# Mutating a nanobody against Imm1

The target is the immunity protein Imm1 from Plantactinospora, possibly a single domain of it: MVAVGWGSSRWRAVGDVAELDALLAGLAVISTGPQVVGLYPPRFLEPGFRPGGQPGLPSLQLGLGHPMRGFLYWAGPHPSLGYELELPSWPAEVERIEFDYGGDPITCGPKLASVTPGAVRDAALEYAATGLRPTRVHWRDS

The starting nanobody, numbered sequentially rather than by an antibody scheme: EVQLVESGGGVVQPGGSLRLSCVASRINYRLNVVAWYRQTPGNQRDWLATITSSGLIGYADSVKGRFTVSRDNAKNTVYLQMNSLRPEDTALYYCRDRENGYWGQGTLVTVSS

Predicted structure:
């Protein structure tokens, strides 16, 4: 079971990988643009739970819904940014990619948006199955 | 209870610069996602900028090119560098922890001749 968070205060528990895949596919196409989606341990849904701003909970943030690039951020005890070794060239006309973070338009360039949409999906599904930092991408300290 | 603490406000002439700082009141509370806001009397708080621990940054159109948000993870501190200040930038400036919703007390910035 994985807690999924998006938007200003939207939360949903998903019970398996297939349910997560369907939810992410919907969020990627029916939103008004790319957005940040958080994957968390199910205790994030418990009433009164407060993570306390502490690193250490195995959580994954996704940049979801852009057709060419996304991002993966691991918020564990060793925060890290996911990347792929080989990516298509960043388009010259696109300076930055915007993702909605709960109403805040967050932007990044090619160094931070360093994975493909496929890698975002595959990493998210691995997290849903294991509860661990995905192994489908490389990681660097952030 | 955790509070955020802003500092660096003051009086400056138009065209001047100030750098604001945001820290947590507890040493062991890590700032992961921090946003800056400002407020004038009788008005809503306006969002200015957000920075995540992964380095994603966003700015409101009204401050793009003049304000820069940054962070120093070793010091657990978030900064707002404000350049080319104008009288309309006069406000109470707040930082906010976006993960848990904690606010600071605000720091006053006054831009006047």

All structures and binding effects here were predicted computationally, not measured.

## Round 1: R30->K/V33->F

In the binder's CDR1, R30 lay against target G53 and P55 and made a backbone hydrogen bond to G53, while V33 touched target Y101. The pair was predicted to be strongly deleterious. No reliable binding pose emerged. Phenylalanine may have been too large beside target Y101, though the lysine could also have contributed.

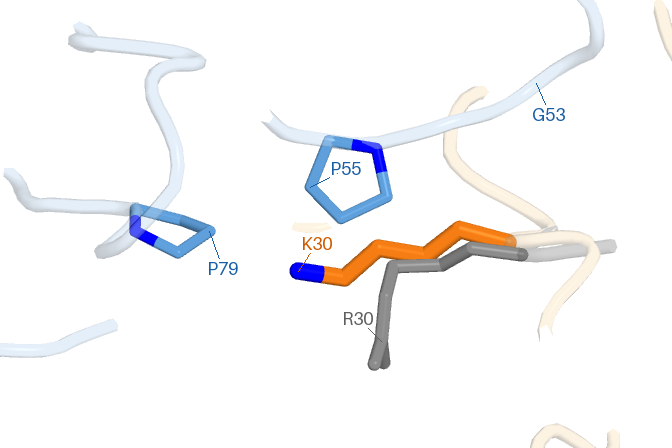
R30->K overlaid on the parent's pose near target G53, P55 and P79, with the old side chain gray, the new one orange and target residues blue. Each close-up shows one of several predicted models, with close polar atoms joined by dashes; the description keeps to bonds found in a majority of the models.

## Round 2: R30->Q/V33->L

The same two residues changed, removing R30's charge near target P55 and lengthening V33 beside target Y101. Predicted affinity was far lower, and the binder's placement was uncertain. Both rounds replaced the arginine and enlarged position 33, so either change could explain them.

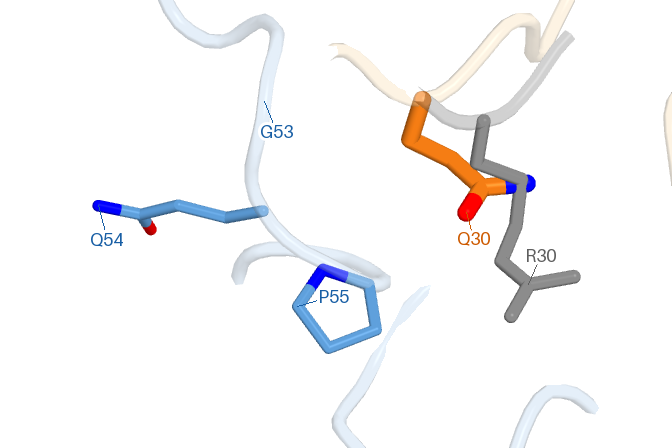
R30->Q beside target G53, Q54 and P55.

## Round 3: T52->I/E99->Q

T52 in CDR2 had no consistent target contact, and E99 in CDR3 only grazed target G53 and Y101. These mutations were predicted to be strongly beneficial, and the variant became the parent.

I52 nestled against target V36, Y101 and I106, while Q99 lightly touched target Y40, P51 and Y101. Binder W47 and S53 gained hydrogen bonds to target D104 and Y73, respectively, and R30's backbone bond moved to target G52. Filling a hydrophobic patch is an appealing explanation, but removing the glutamate's charge may also have helped.

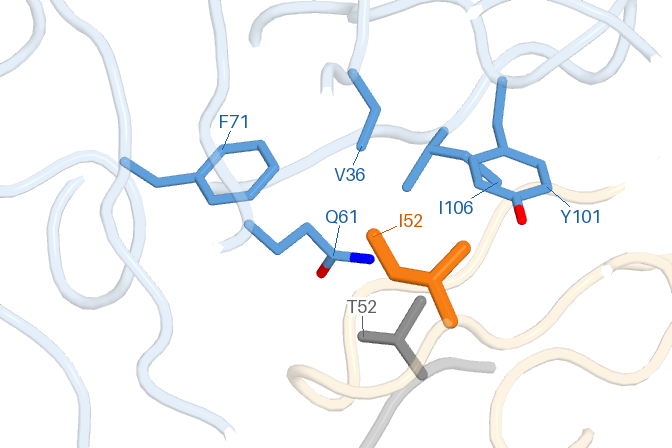
T52->I among target V36, Q61, F71, Y101 and I106.

## Round 4: R30->Y/L56->V

R30 bonded to the backbone of target G52 and touched P55. L56 in CDR2 rested on target F71, I106, C108 and L112. Together the mutations gave much lower predicted affinity and no dependable pose. Valine may be too short for that hydrophobic cluster, although its effect could not be separated from the tyrosine's.

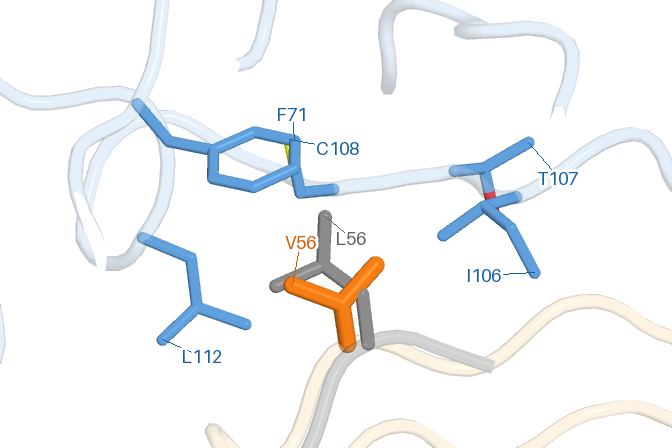
L56->V near target F71, I106, T107, C108 and L112.

## Round 5: I57->F/R98->N

I57 in CDR2 hydrogen-bonded through its backbone to target T107. R98 in CDR3 formed a salt bridge with target D104, leaned on Y101 and bonded to the Y101 and G102 backbone. The combination was predicted to be highly deleterious, leaving the complex poorly defined. I suspect R98->N, since asparagine lacks arginine's reach and charge, whereas phenylalanine retains the backbone groups that I57 used.

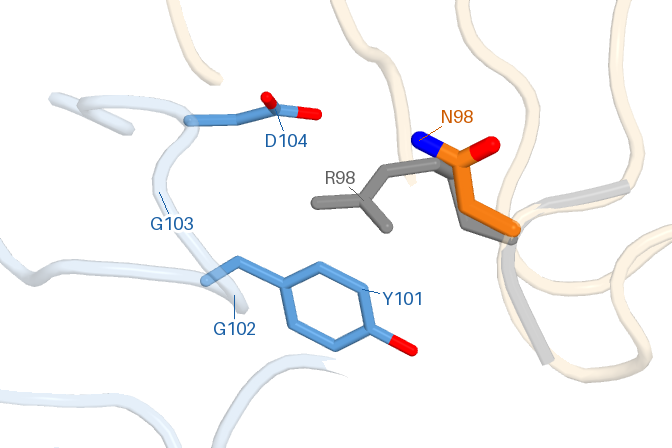
R98->N superimposed on the parent's pose near target Y101, G102, G103 and D104.

## Round 6: Y29->V/G58->R

Y29 in CDR1 covered target G52, and G58 in CDR2 brushed target P105 and I106. Predicted affinity was much lower, with no trustworthy pose. Valine may have given up useful surface, or arginine may have crowded the neighbouring target strand.

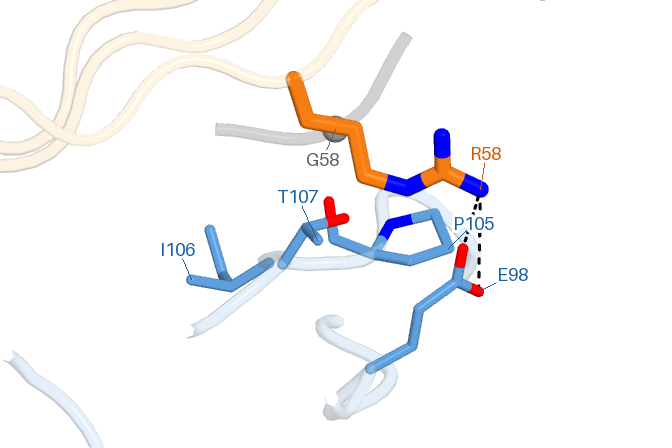
G58->R beside target E98, P105, I106 and T107.

## Round 7: S54->T

In the parent, S54 of CDR2 hydrogen-bonded to target Q61 and sat against Y73. Adding this one methyl group was predicted to be strongly deleterious, and the binder had no convincing placement. Threonine keeps the hydroxyl, so its branching probably suited either the available space or the loop's shape poorly.

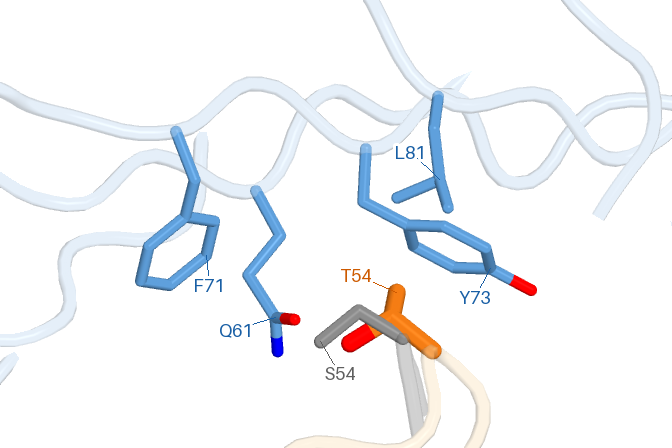
S54->T laid over the parent's pose near target Q61, F71, Y73 and L81.

## Round 8: V33->A

This mutation trimmed the valine resting on target Y101. Predicted affinity was far higher, making this the new parent.

A33 still touched target Y101. Binder L56 traded its contact with target L112 for T107, and S53 lost its hydrogen bond to target Y73. Those shifts hardly explain the gain, but a smaller side chain may let Y101 sit more comfortably, consistent with the results for phenylalanine and leucine.

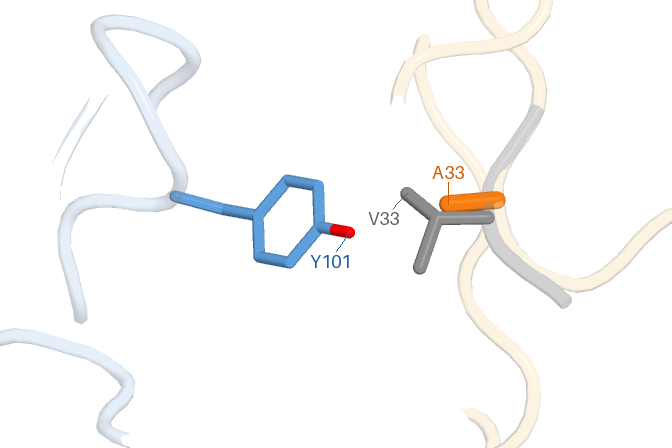
V33->A next to target Y101.

## Round 9: G55->Q

G55 in CDR2 made only glancing contact with target L112. Glutamine here was predicted to be deleterious. It reached target L81 and L112, and binder T50, I52 and L56 gained contacts too. However, S54 lost both target Q61 and Y73, and L56 lost target T107. The side chain seems to have shifted the loop, costing more than the added packing returned.

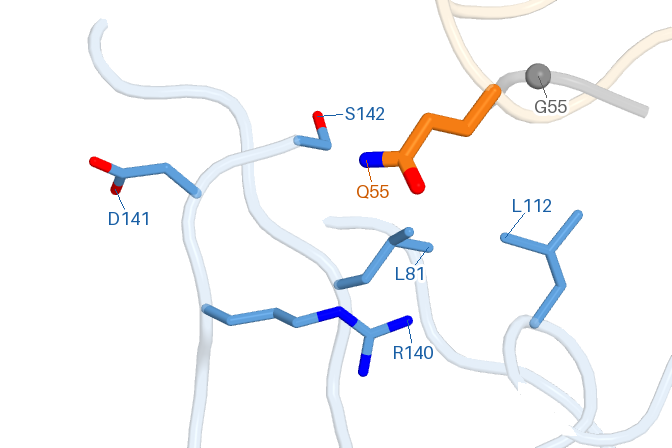
G55->Q near target L81, L112, R140, D141 and S142.

## Round 10: L56->F/Y102->V

L56 contacted target F71, I106, T107 and C108, while Y102 in the binder's CDR3 hydrogen-bonded to target R50. The variant's predicted affinity was far lower than the parent's.

F56 stayed in the cluster, exchanging target T107 for L112, but V102 made no lasting contact. Binder R30 also lost target P55, and N100 lost target R50. Loosening that edge of the interface is a plausible cause, though phenylalanine may share the blame.

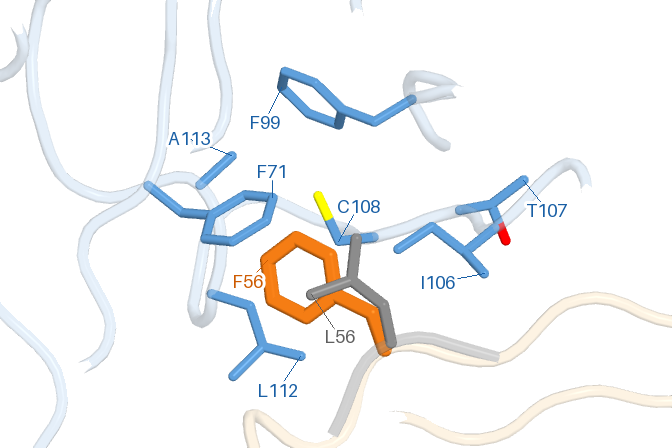
L56->F among target F71, F99, I106, T107, C108, L112 and A113.

## Round 11: T50->W/I57->Y

T50 in CDR2 hydrogen-bonded to target D104 and sat against D104 and I106, while I57's backbone paired with target T107. The two mutations were predicted to be severely deleterious, and no reliable complex formed in the prediction. Tryptophan removes the hydroxyl and probably overfills the space against the target strand.

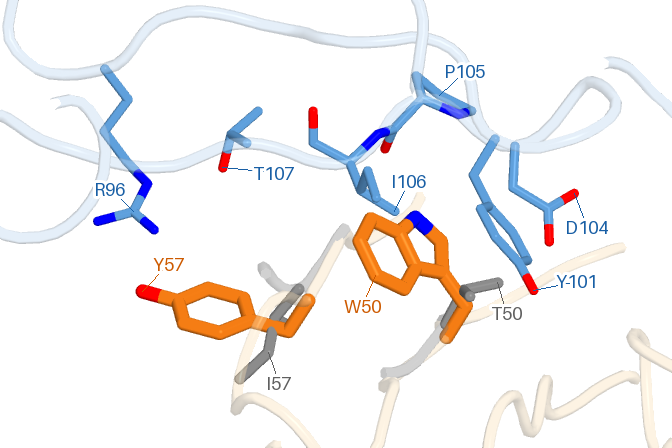
T50->W/I57->Y placed on the parent's pose near target R96, Y101 and D104 through T107.

## Round 12: I57->Y

This time I57, with its backbone bonds to target T107, changed alone. The mutation was predicted to be beneficial and was carried forward.

Y57 kept those bonds and added packing and a hydrogen bond with target R96, while binder L56 picked up target F99. Tyrosine likely suits this spot because its ring can lie along an arginine and its hydroxyl can accept a hydrogen bond. The result also points to T50->W as the problem in round 11.

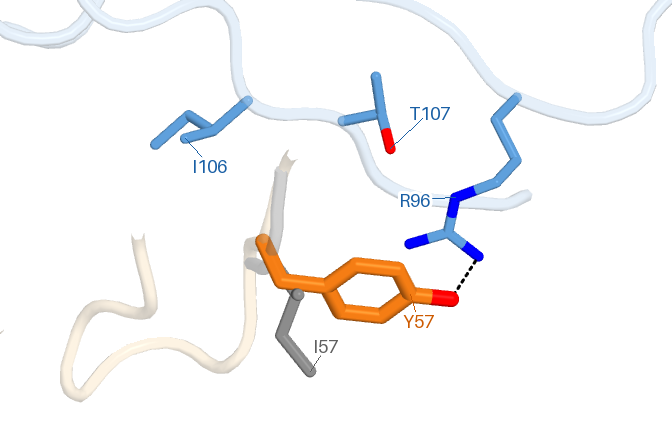
I57->Y beside target R96, I106 and T107.

## Round 13: S54->G

This removed the serine side chain that sat by target Q61 and Y73. Predicted affinity was lower. G54 only skimmed target Y73, L81 and L112, the Q61 hydrogen bond disappeared, and binder L56 lost target F99. Together with round 7, this suggests that both serine's hydroxyl and its compact shape matter.

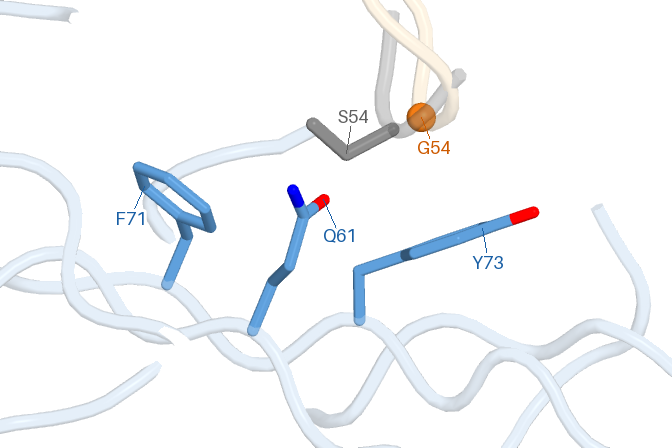
S54->G near target Q61, F71 and Y73.

## Round 14: I52->F/N100->S

I52 filled the patch formed by target V36, Y101 and I106, and N100 in CDR3 lightly touched target R50, P51 and G52. The pair was predicted to be strongly deleterious, with the pose left uncertain. A rigid ring may not fit where isoleucine did, but the serine was not tested separately.

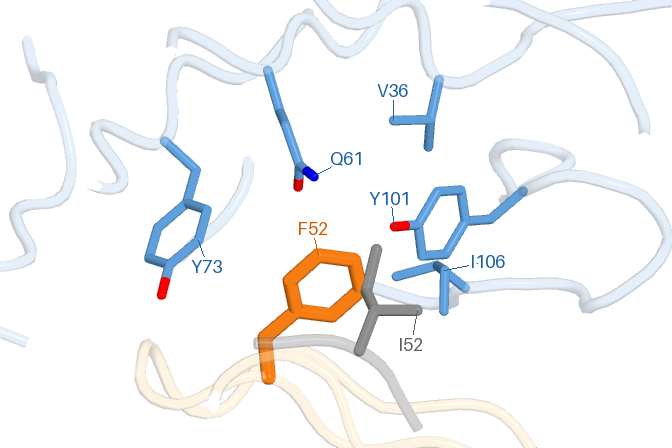
I52->F among target V36, Q61, Y73, Y101 and I106.

## Round 15: S54->R

Here a long, positively charged residue replaced the serine contacting target Q61 and Y73. Predicted affinity came out far lower. R54 touched target S142 instead. Binder I52 gained target Y73, but R30 lost packing on target G52 and P55, and L56 lost target F99. Arginine apparently could not use serine's site, and the disturbance extended to CDR1.

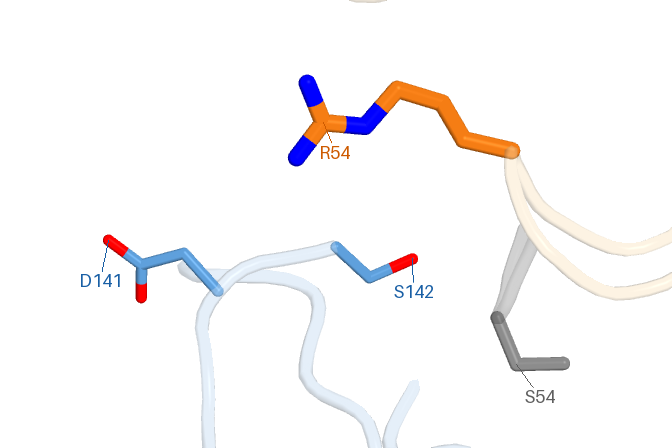
S54->R near target D141 and S142, with the parent overlaid on the new pose.

## Round 16: R98->Y

R98 still held the salt bridge to target D104, along with its packing on Y101 and bonds to the Y101 and G102 backbone. Tyrosine was predicted to be highly deleterious and yielded no credible pose. Like asparagine in round 5, it lacks the positive charge and multiple hydrogen-bond donors that this site seems to need.

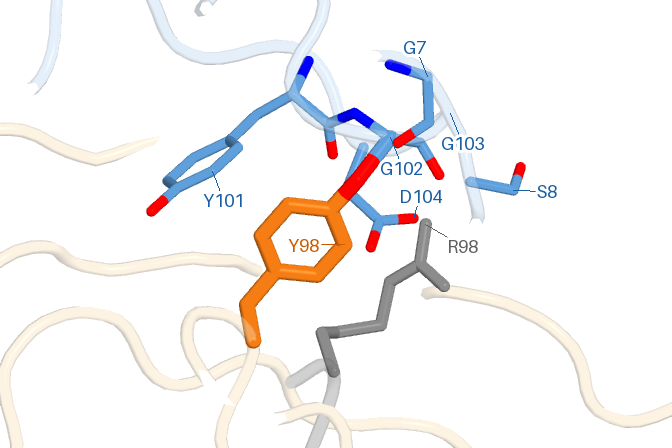
R98->Y near target G7, S8 and Y101 through D104.

## Round 17: S54->D/G55->A

S54 engaged target Q61 and Y73, and G55 barely reached target L112. Changing both gave much lower predicted affinity.

D54 found no stable partner, while A55 rested on target L112. Several contacts shifted, with binder I52 and L56 gaining target Y73 but L56 losing target F99 and T107. Aspartate's charge may be unwelcome beside this largely hydrophobic surface, and alanine may have disturbed a turn that prefers glycine.

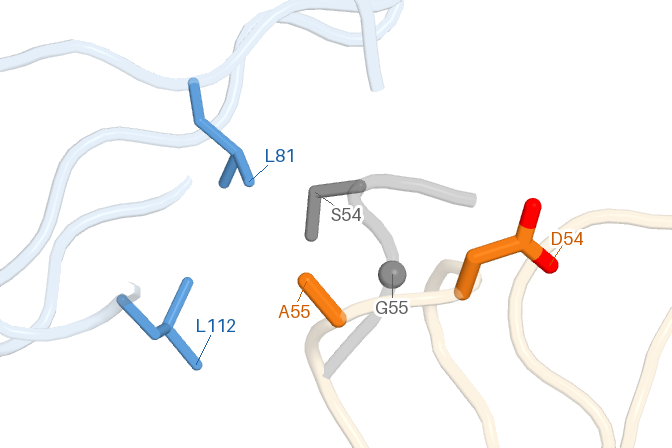
S54->D/G55->A near target L81 and L112, with the parent superimposed on the new pose.

## The best design and what Imm1 favors

The best design came from round 12 and carried V33->A/T52->I/I57->Y/E99->Q. Its interface was confidently modelled, and its predicted affinity was far higher than the starting nanobody's.

Final sequence: EVQLVESGGGVVQPGGSLRLSCVASRINYRLNAVAWYRQTPGNQRDWLATIISSGLYGYADSVKGRFTVSRDNAKNTVYLQMNSLRPEDTALYYCRDRQNGYWGQGTLVTVSS

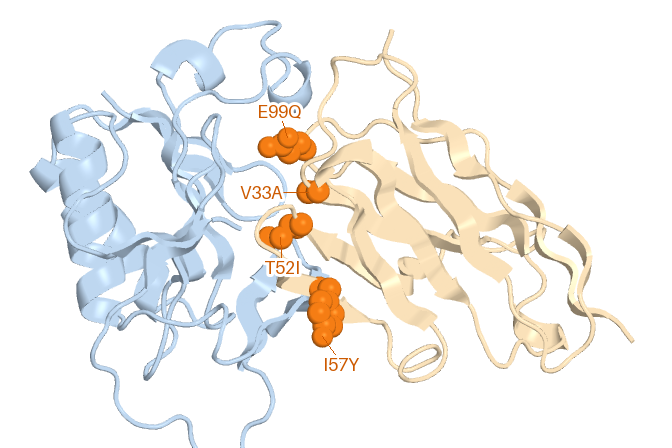
The final complex, with the target pale blue, the binder pale orange and the side chains changed from the start as orange spheres.

The predictions favor a binder built around the target's D104 to C108 strand. Binder R98, T50 and W47 provide charge and hydrogen bonds for target D104, while Y57 pairs with T107 through its backbone and reaches R96 with its side chain.

The neighbouring hydrophobic surface appears to favor medium aliphatic residues: binder I52 against target V36, Y101 and I106, and L56 against the cluster around target F71. Small residues are favored in tight places, namely alanine at 33, serine at 54 for target Q61, and glycine at 55. Binder Y29, R30 and Y102 cover the target's R50 to P55 stretch and seem worth keeping, although they were only changed in pairs.

The predictions argue against replacing R98 or S54 and against adding bulk at 33, 50 or 55, and probably at 52. Extra contacts were not enough when they displaced existing ones.